Substitutions in a nanobody designed against an Oceanobacillus CHRD domain-containing protein

The target was a CHRD domain-containing protein from Oceanobacillus, possibly represented here by just one of its domains.

Target sequence: MYNDHFFMTQLTGSKEVPPVHTNADGLALFHFDTRKNMIRFRLDVNDIGPITQANIHLGNRNIVGPIVAIIFEPEYSQTISGKKVIEGVIRERDLVGPLSGKSLSELIREMKVGKAFVNIQTSRYPKGEVRGKISQN

Starting nanobody (VHH), numbered sequentially along the chain: QVQLQESGGGLVQPGGSLRLSCAASGDVFRILLMGWYRQSPGKQRELVATIMPSGLAAHVYSVKGRFTISRENAKNAWYLQMNSLKPEDTGVYYCHAMSSFDRESWGQGTQVTVSS

This is the structural model for those sequences.
Amino acid sequence: MYNDHFFMTQLTGSKEVPPVHTNADGLALFHFDTRKNMIRFRLDVNDIGPITQANIHLGNRNIVGPIVAIIFEPEYSQTISGKKVIEGVIRERDLVGPLSGKSLSELIREMKVGKAFVNIQTSRYPKGEVRGKISQN
Amino acid sequence: QVQLQESGGGLVQPGGSLRLSCAASGDVFRILLMGWYRQSPGKQRELVATIMPSGLAAHVYSVKGRFTISRENAKNAWYLQMNSLKPEDTGVYYCHAMSSFDRESWGQGTQVTVSS
Repeated sequence: MYNDHFFMTQLTGSKEVPPVHTNADGLALFHFDTRKNMIRFRLDVNDIGPITQANIHLGNRNIVGPIVAIIFEPEYSQTISGKKVIEGVIRERDLVGPLSGKSLSELIREMKVGKAFVNIQTSRYPKGEVRGKISQN
Repeated sequence: QVQLQESGGGLVQPGGSLRLSCAASGDVFRILLMGWYRQSPGKQRELVATIMPSGLAAHVYSVKGRFTISRENAKNAWYLQMNSLKPEDTGVYYCHAMSSFDRESWGQGTQVTVSS
């Protein structure tokens, strides 16, 4: 029996739009806790440049669409680079753009149909260094 | 809780192959993610590969094309086939299972040494 509330993506530069040549990579995990009405996440990144923001976007393989959640943003005095594990939660109040004011179920639906992507922006690659399509377990 | 036991480590020459095995016992029906991590001398533990019960797998860039994670759900086991081994692959390899973000299990580790 599969848990239909658990999602994953592999993050690579080759999936950026346009593709980025980088040794950076990562794994993003998401779990929708319906009882607590939150999405828990973990980003496990390697060889990443200095992160400026990590986001969930709507989009497809070739199109970077609007940001729908900002899942990580370092404080101005911090540098997050290299090998790192970043954890947190997404609540309904954290949804932005087209999903602002919507339920977490709306974001989950976009993940299930392959329209949600993780993008990690770095100072070396301000538009994104690594990207991946969120897929269901 | 889930208990994990690794096997298959050892000493090999560069270019050689090893297959690591992880056997899980205990509360295994709740495992959502299975994987392998490694810790090289003087470095932090790092992800190598993961696989979901569905078969959806991911491998880090440094091992892509050389290592393959696989699973055998009937035996509650997963494997790491390591080919074209390099000295930089030397380290302690840990199997990993996640049942939730608050419930993770680690094996004791198995040493892999790649040396001529």

Nothing was measured in the lab, and every structure and effect described here was predicted by computer.

The first variant, L33Q/A57S/D102E/E104V, made predicted binding much weaker, and the complex could not be modelled reliably. In the starting design, L33 of CDR1 lay against target L29, and A57 of CDR2 grazed target M8 and Q10. In CDR3, D102 and E104 formed salt bridges with target R40 and R42, respectively. The variant put a polar amide at a hydrophobic contact and removed the charge facing R42. Either might have been costly, but no substitution could be singled out. The starting design remained the parent sequence.

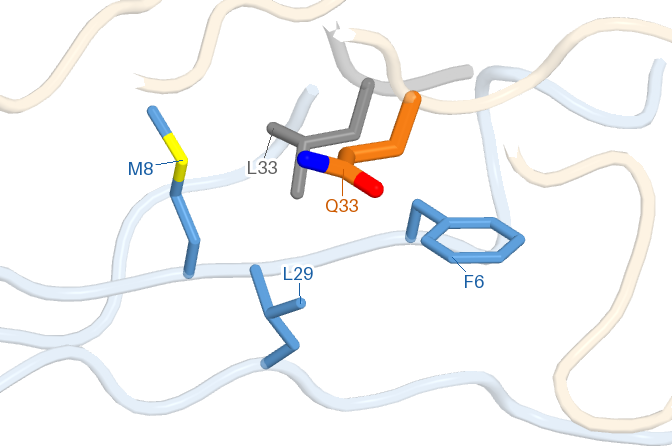
Close-up of L33Q with target F6, M8 and L29, showing the old side chain in gray, the new one in orange and target residues in blue. Each close-up shows one of several predicted models, with close polar atoms joined by dashes; only those that persist from model to model count as bonds in the text.

With E104Y, the modelled interaction got weaker. The glutamate's salt bridge to target R42 gave way to a glancing contact from the tyrosine. An aromatic ring can stack against arginine, but here it apparently could not make up for the lost charge pair. E104 was kept.

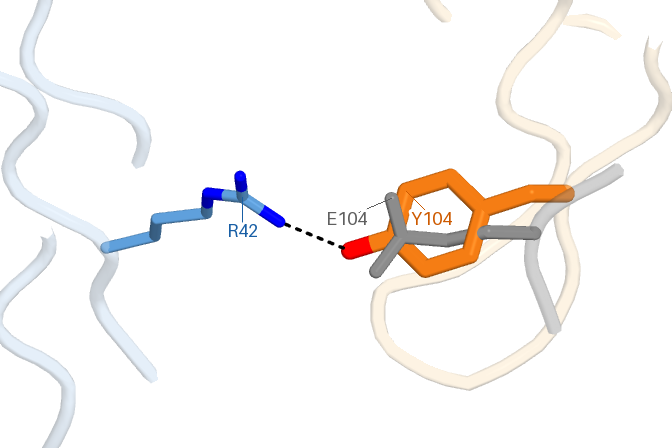
Close-up of E104Y with target R42.

P53E left predicted binding about the same. This CDR2 proline had rested against target Y2, whereas the glutamate made a backbone hydrogen bond to N137, the target's last residue. The neighboring nanobody residue S54 likewise exchanged its contact with Y2 for a backbone hydrogen bond to N137. The loop seemed to trade one attachment for another of similar value, and the substitution was not carried forward.

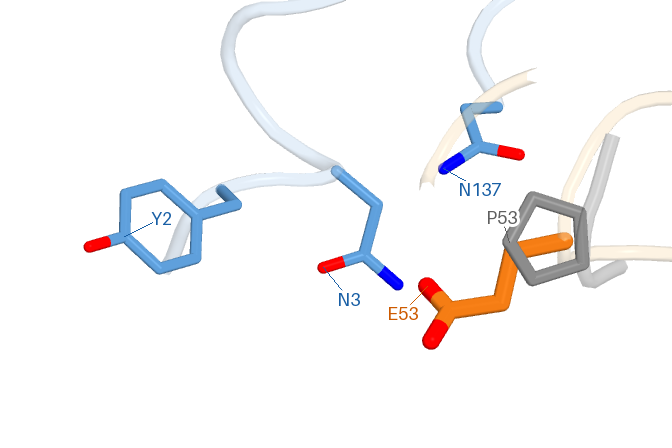
Close-up of P53E with target Y2, N3 and N137.

S99L, in CDR3, was predicted to stabilize the complex. Neither the serine nor the leucine touched the target consistently, and nanobody S54 lost its contact with target Y2, so the contacts did not explain the gain. An indirect effect on the shape of CDR3 was one possibility. This variant became the parent sequence.

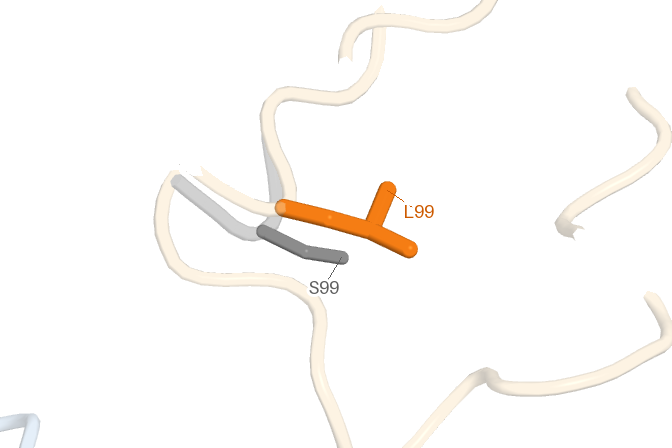
Close-up of S99L, with no target residue near enough to be drawn.

For L33Y/S54T/A58L/F101L, predicted binding was far weaker, with no dependable placement of the nanobody. In the parent sequence, L33 touched target F6 and L29, S54 was hydrogen-bonded to target N137, and A58 lay against target Q10. F101 in CDR3 reached across target F6, L29, F30, H31, R40, F41 and R42, with a backbone hydrogen bond to R42. Leucine probably could not cover that surface as the broad, flat ring did, while the other substitutions all added bulk at existing contacts. Their effects could not be separated, and all were discarded.

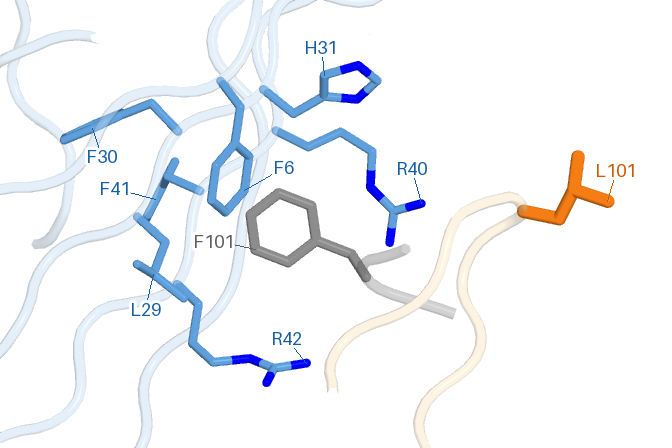
Close-up of F101L with target F6, L29, F30, H31, R40, F41 and R42, with the variant laid onto the earlier design's pose.

L33D was predicted to destabilize the complex severely. The leucine had met the hydrophobic side chains of target F6 and L29, and with aspartate no credible binding arrangement emerged. Burying a carboxylate among nonpolar groups strips away its water without supplying a partner, which probably accounted for the loss. The result also made position 33 a suspect in the earlier variants carrying glutamine or tyrosine there. L33 stayed.

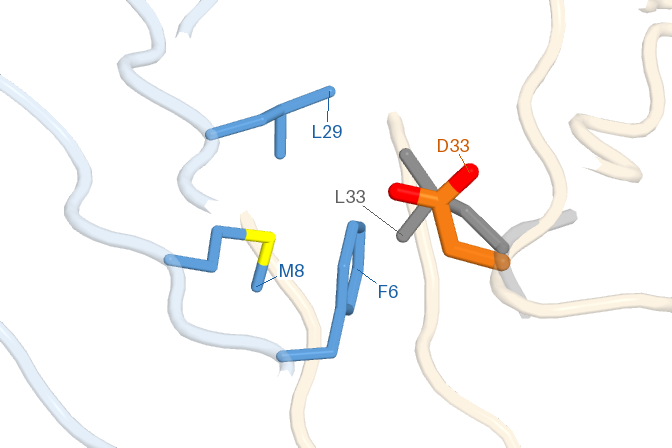
Close-up of L33D with target F6, M8 and L29, with the variant laid onto the earlier design's pose.

L32Y made the modelled interaction much weaker. This CDR1 leucine had sat against target F6, and the tyrosine variant could not be positioned on the target with any certainty. The larger, stiffer ring may not have fitted the space beside F6, so a bigger side chain did not mean better packing. The parent sequence was unchanged.

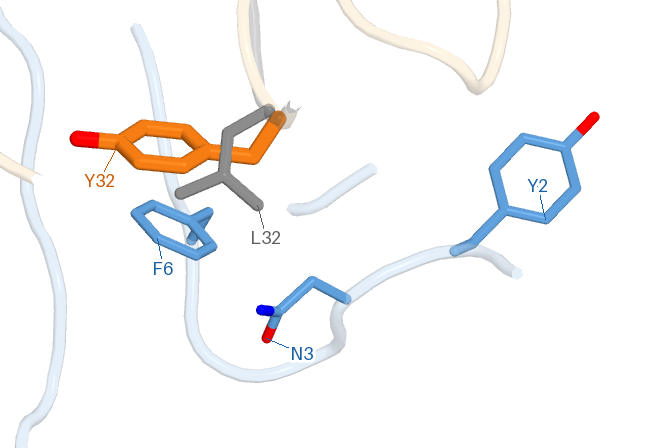
Close-up of L32Y with target Y2, N3 and F6.

Predicted binding became stronger with L56K. The CDR2 leucine had contacted target M8, while the lysine formed a hydrogen bond to target S135, near the end of the chain. Lysine's long, flexible side chain can reach a polar partner while leaving its charge exposed to water, which may have suited this spot. L56K joined S99L in the parent sequence.

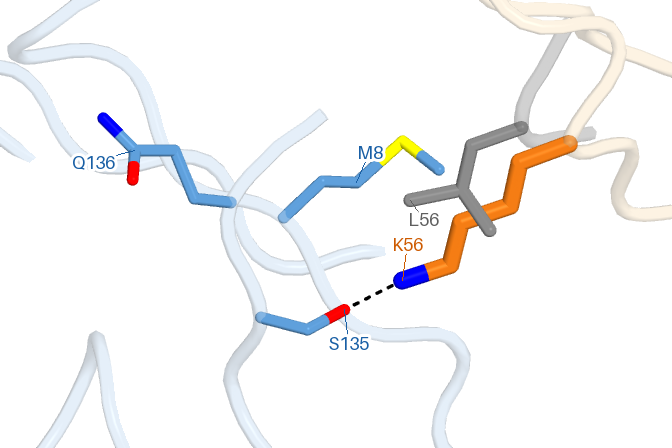
Close-up of L56K with target M8, S135 and Q136.

P53A weakened the modelled interaction. The proline now only brushed target N137, and the alanine made a backbone hydrogen bond to it, so the contacts offered no clear reason for the decline. Proline restricts the backbone and may have helped shape CDR2, although glutamate had been tolerated here in an earlier parent sequence. The substitution was set aside.

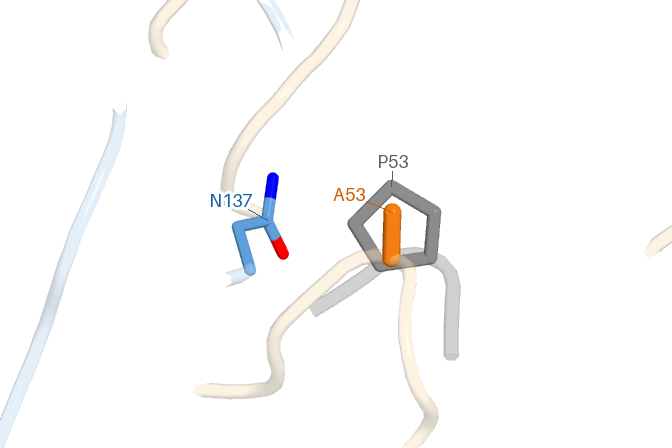
Close-up of P53A with target N137.

M52L was predicted to destabilize the complex. The CDR2 methionine had touched target F6, M8 and N137, and the leucine retained only M8. Both residues are hydrophobic and similar in size, but methionine is unbranched and more flexible, which probably let it reach farther across this surface. M52 was retained.

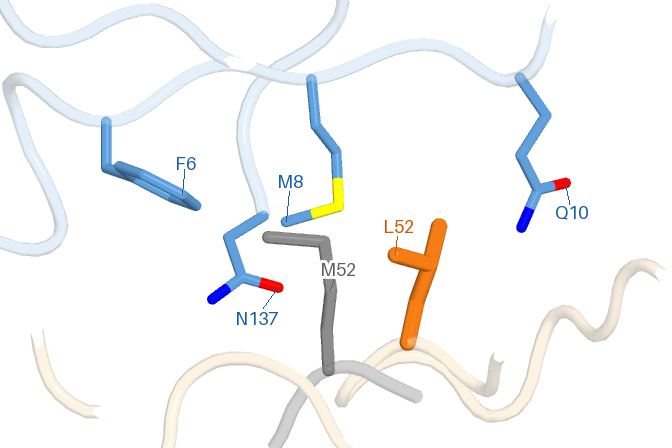
Close-up of M52L with target F6, M8, Q10 and N137.

With S54N, predicted binding was far weaker. The serine's hydrogen bond to target N137 was lost, and the asparagine only skimmed target Q136 and N137. Elsewhere, nanobody L32 and S100 lost contact with target Y2, and nanobody T50 with target L27. Losses this widespread suggested that the larger side chain had shifted the way the nanobody sat. The parent sequence kept S54.

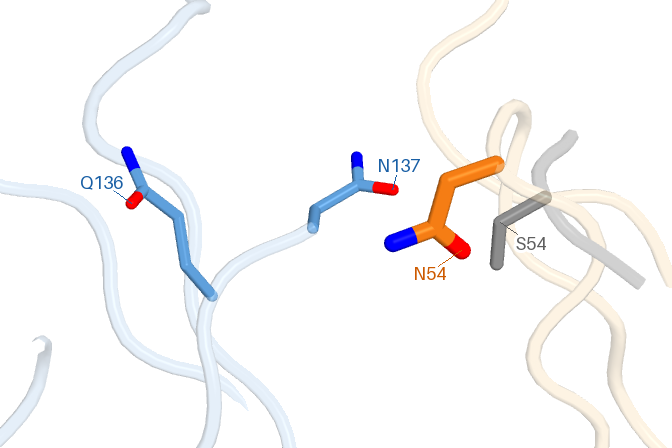
Close-up of S54N with target Q136 and N137.

The modelled interaction got weaker with P53L/S54A/L99K/D102N. Positions 53 and 99 lost their light contacts with target N137 and Y2, respectively. Alanine at 54 lacked the hydroxyl and no longer hydrogen-bonded to N137, and at 102 the salt bridge to target R40 became a hydrogen bond from a neutral amide. Nanobody R30 gained a contact with target M1. The diminished polar interactions were plausible causes, though neither was tested alone, and the variant was dropped.

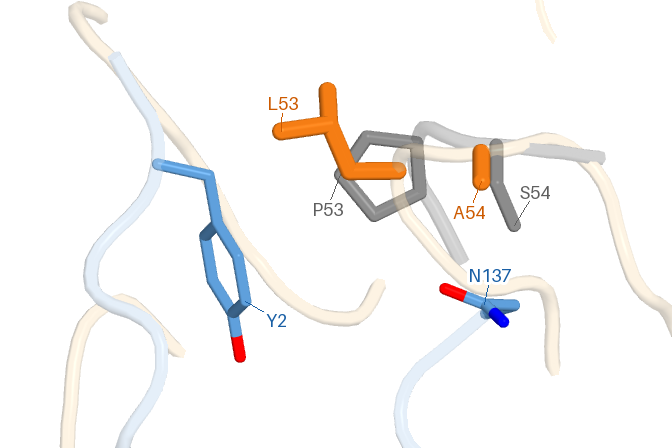
Close-up of S54A and P53L with target Y2 and N137.

A57T made no appreciable difference to predicted binding. Threonine, like alanine, only grazed target Q10. Nanobody L33 gained a contact with target M8, while M52 lost its contact with target N137 and K56 its hydrogen bond to target S135. These shifts may have cancelled out, or that hydrogen bond may not have been the whole reason for the benefit of L56K. The parent sequence stayed as it was.

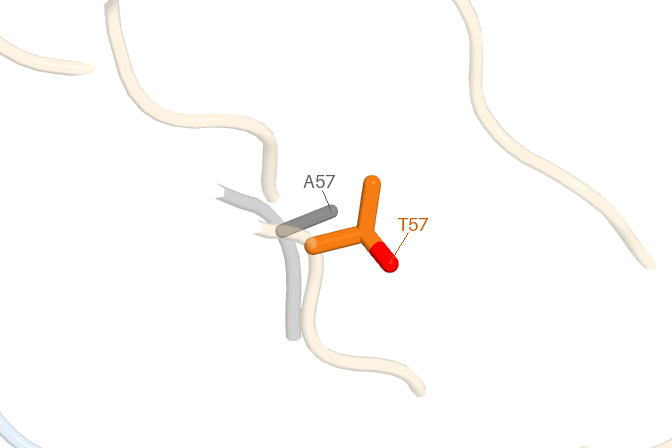
Close-up of A57T, with no target residue within drawing range.

F29S/P53A/A57T/R103Y strengthened the modelled interaction. Nanobody positions 29 in CDR1 and 103 in CDR3 had no persistent contact with the target before or after. Position 53 still brushed target N137, and position 57 lost its faint contact with target Q10. Nanobody L33 gained a contact with target F6, hinting at an indirect adjustment of the loops. Alone, P53A had been unfavorable and A57T neutral, so the gain presumably came from F29S, R103Y or the combination. All four substitutions entered the parent sequence.

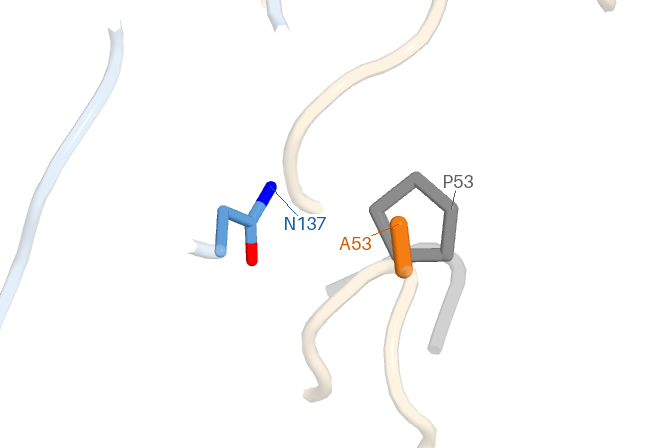
Close-up of P53A with target N137.

L32F was predicted to destabilize the complex greatly. The leucine had contacted target Y2, N3 and F6 and made a backbone hydrogen bond to target N137, but the phenylalanine kept only F6. Nanobody L33 and M98 also lost F6 and S100 lost Y2, although S54 gained contact with target N137. Since phenylalanine lacks tyrosine's hydroxyl, the similar outcomes of L32F and L32Y pointed to the ring's size or shape as the problem. L32 was kept.

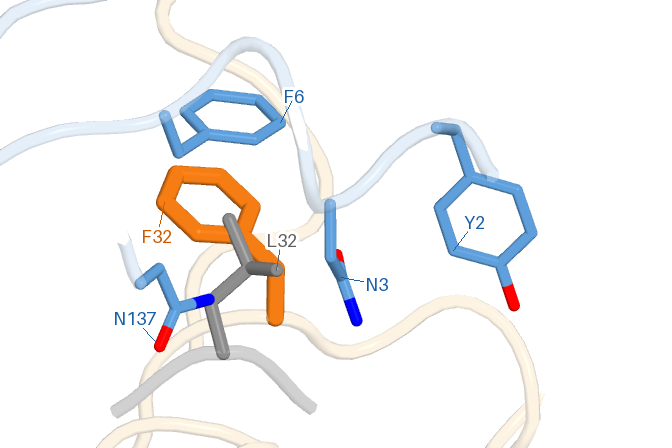
Close-up of L32F with target Y2, N3, F6 and N137.

The best design overall carried F29S/P53A/L56K/A57T/S99L/R103Y. Its predicted binding was much stronger than that of the starting design, and its interface was modelled with confidence.

Final sequence: QVQLQESGGGLVQPGGSLRLSCAASGDVSRILLMGWYRQSPGKQRELVATIMASGKTAHVYSVKGRFTISRENAKNAWYLQMNSLKPEDTGVYYCHAMLSFDYESWGQGTQVTVSS

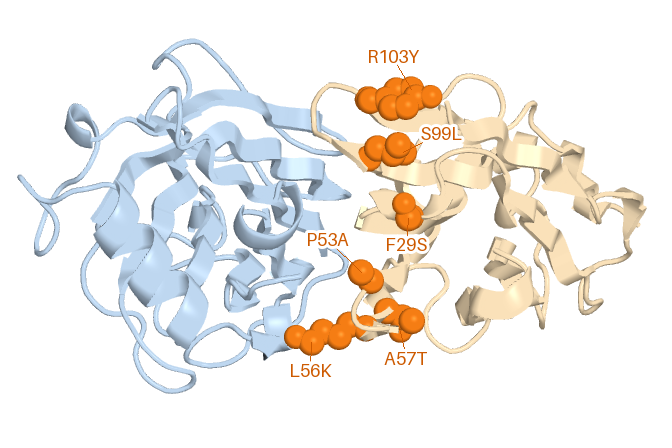
The whole final complex, with the target in pale blue, the nanobody in pale orange and side chains that differ from the start as orange spheres.

For this target, the predictions favored a closely fitted hydrophobic center over the strand residues F6, M8, L27 and L29. The nanobody supplied it through L32, L33, L47, T50, M52, M98 and F101. Single substitutions supported leucine at 32 and 33 and flexible methionine at 52, and argued against an aromatic ring at 32 or a negative charge at 33. The case for a ring at 101 rested mainly on its broad contacts.

Around that center, the predictions favored an acidic residue at 104 facing target R42, and probably another at 102 facing R40, along with a small serine at 54 rather than asparagine and a lysine at 56 near target S135. Nanobody A58, H59, V60 and Y61 held the side formed by target Q10, N23 and D25, though none was varied alone. Predicted gains came from the rim and from positions with little direct contact, while every variant that altered the hydrophobic center was predicted to bind more weakly.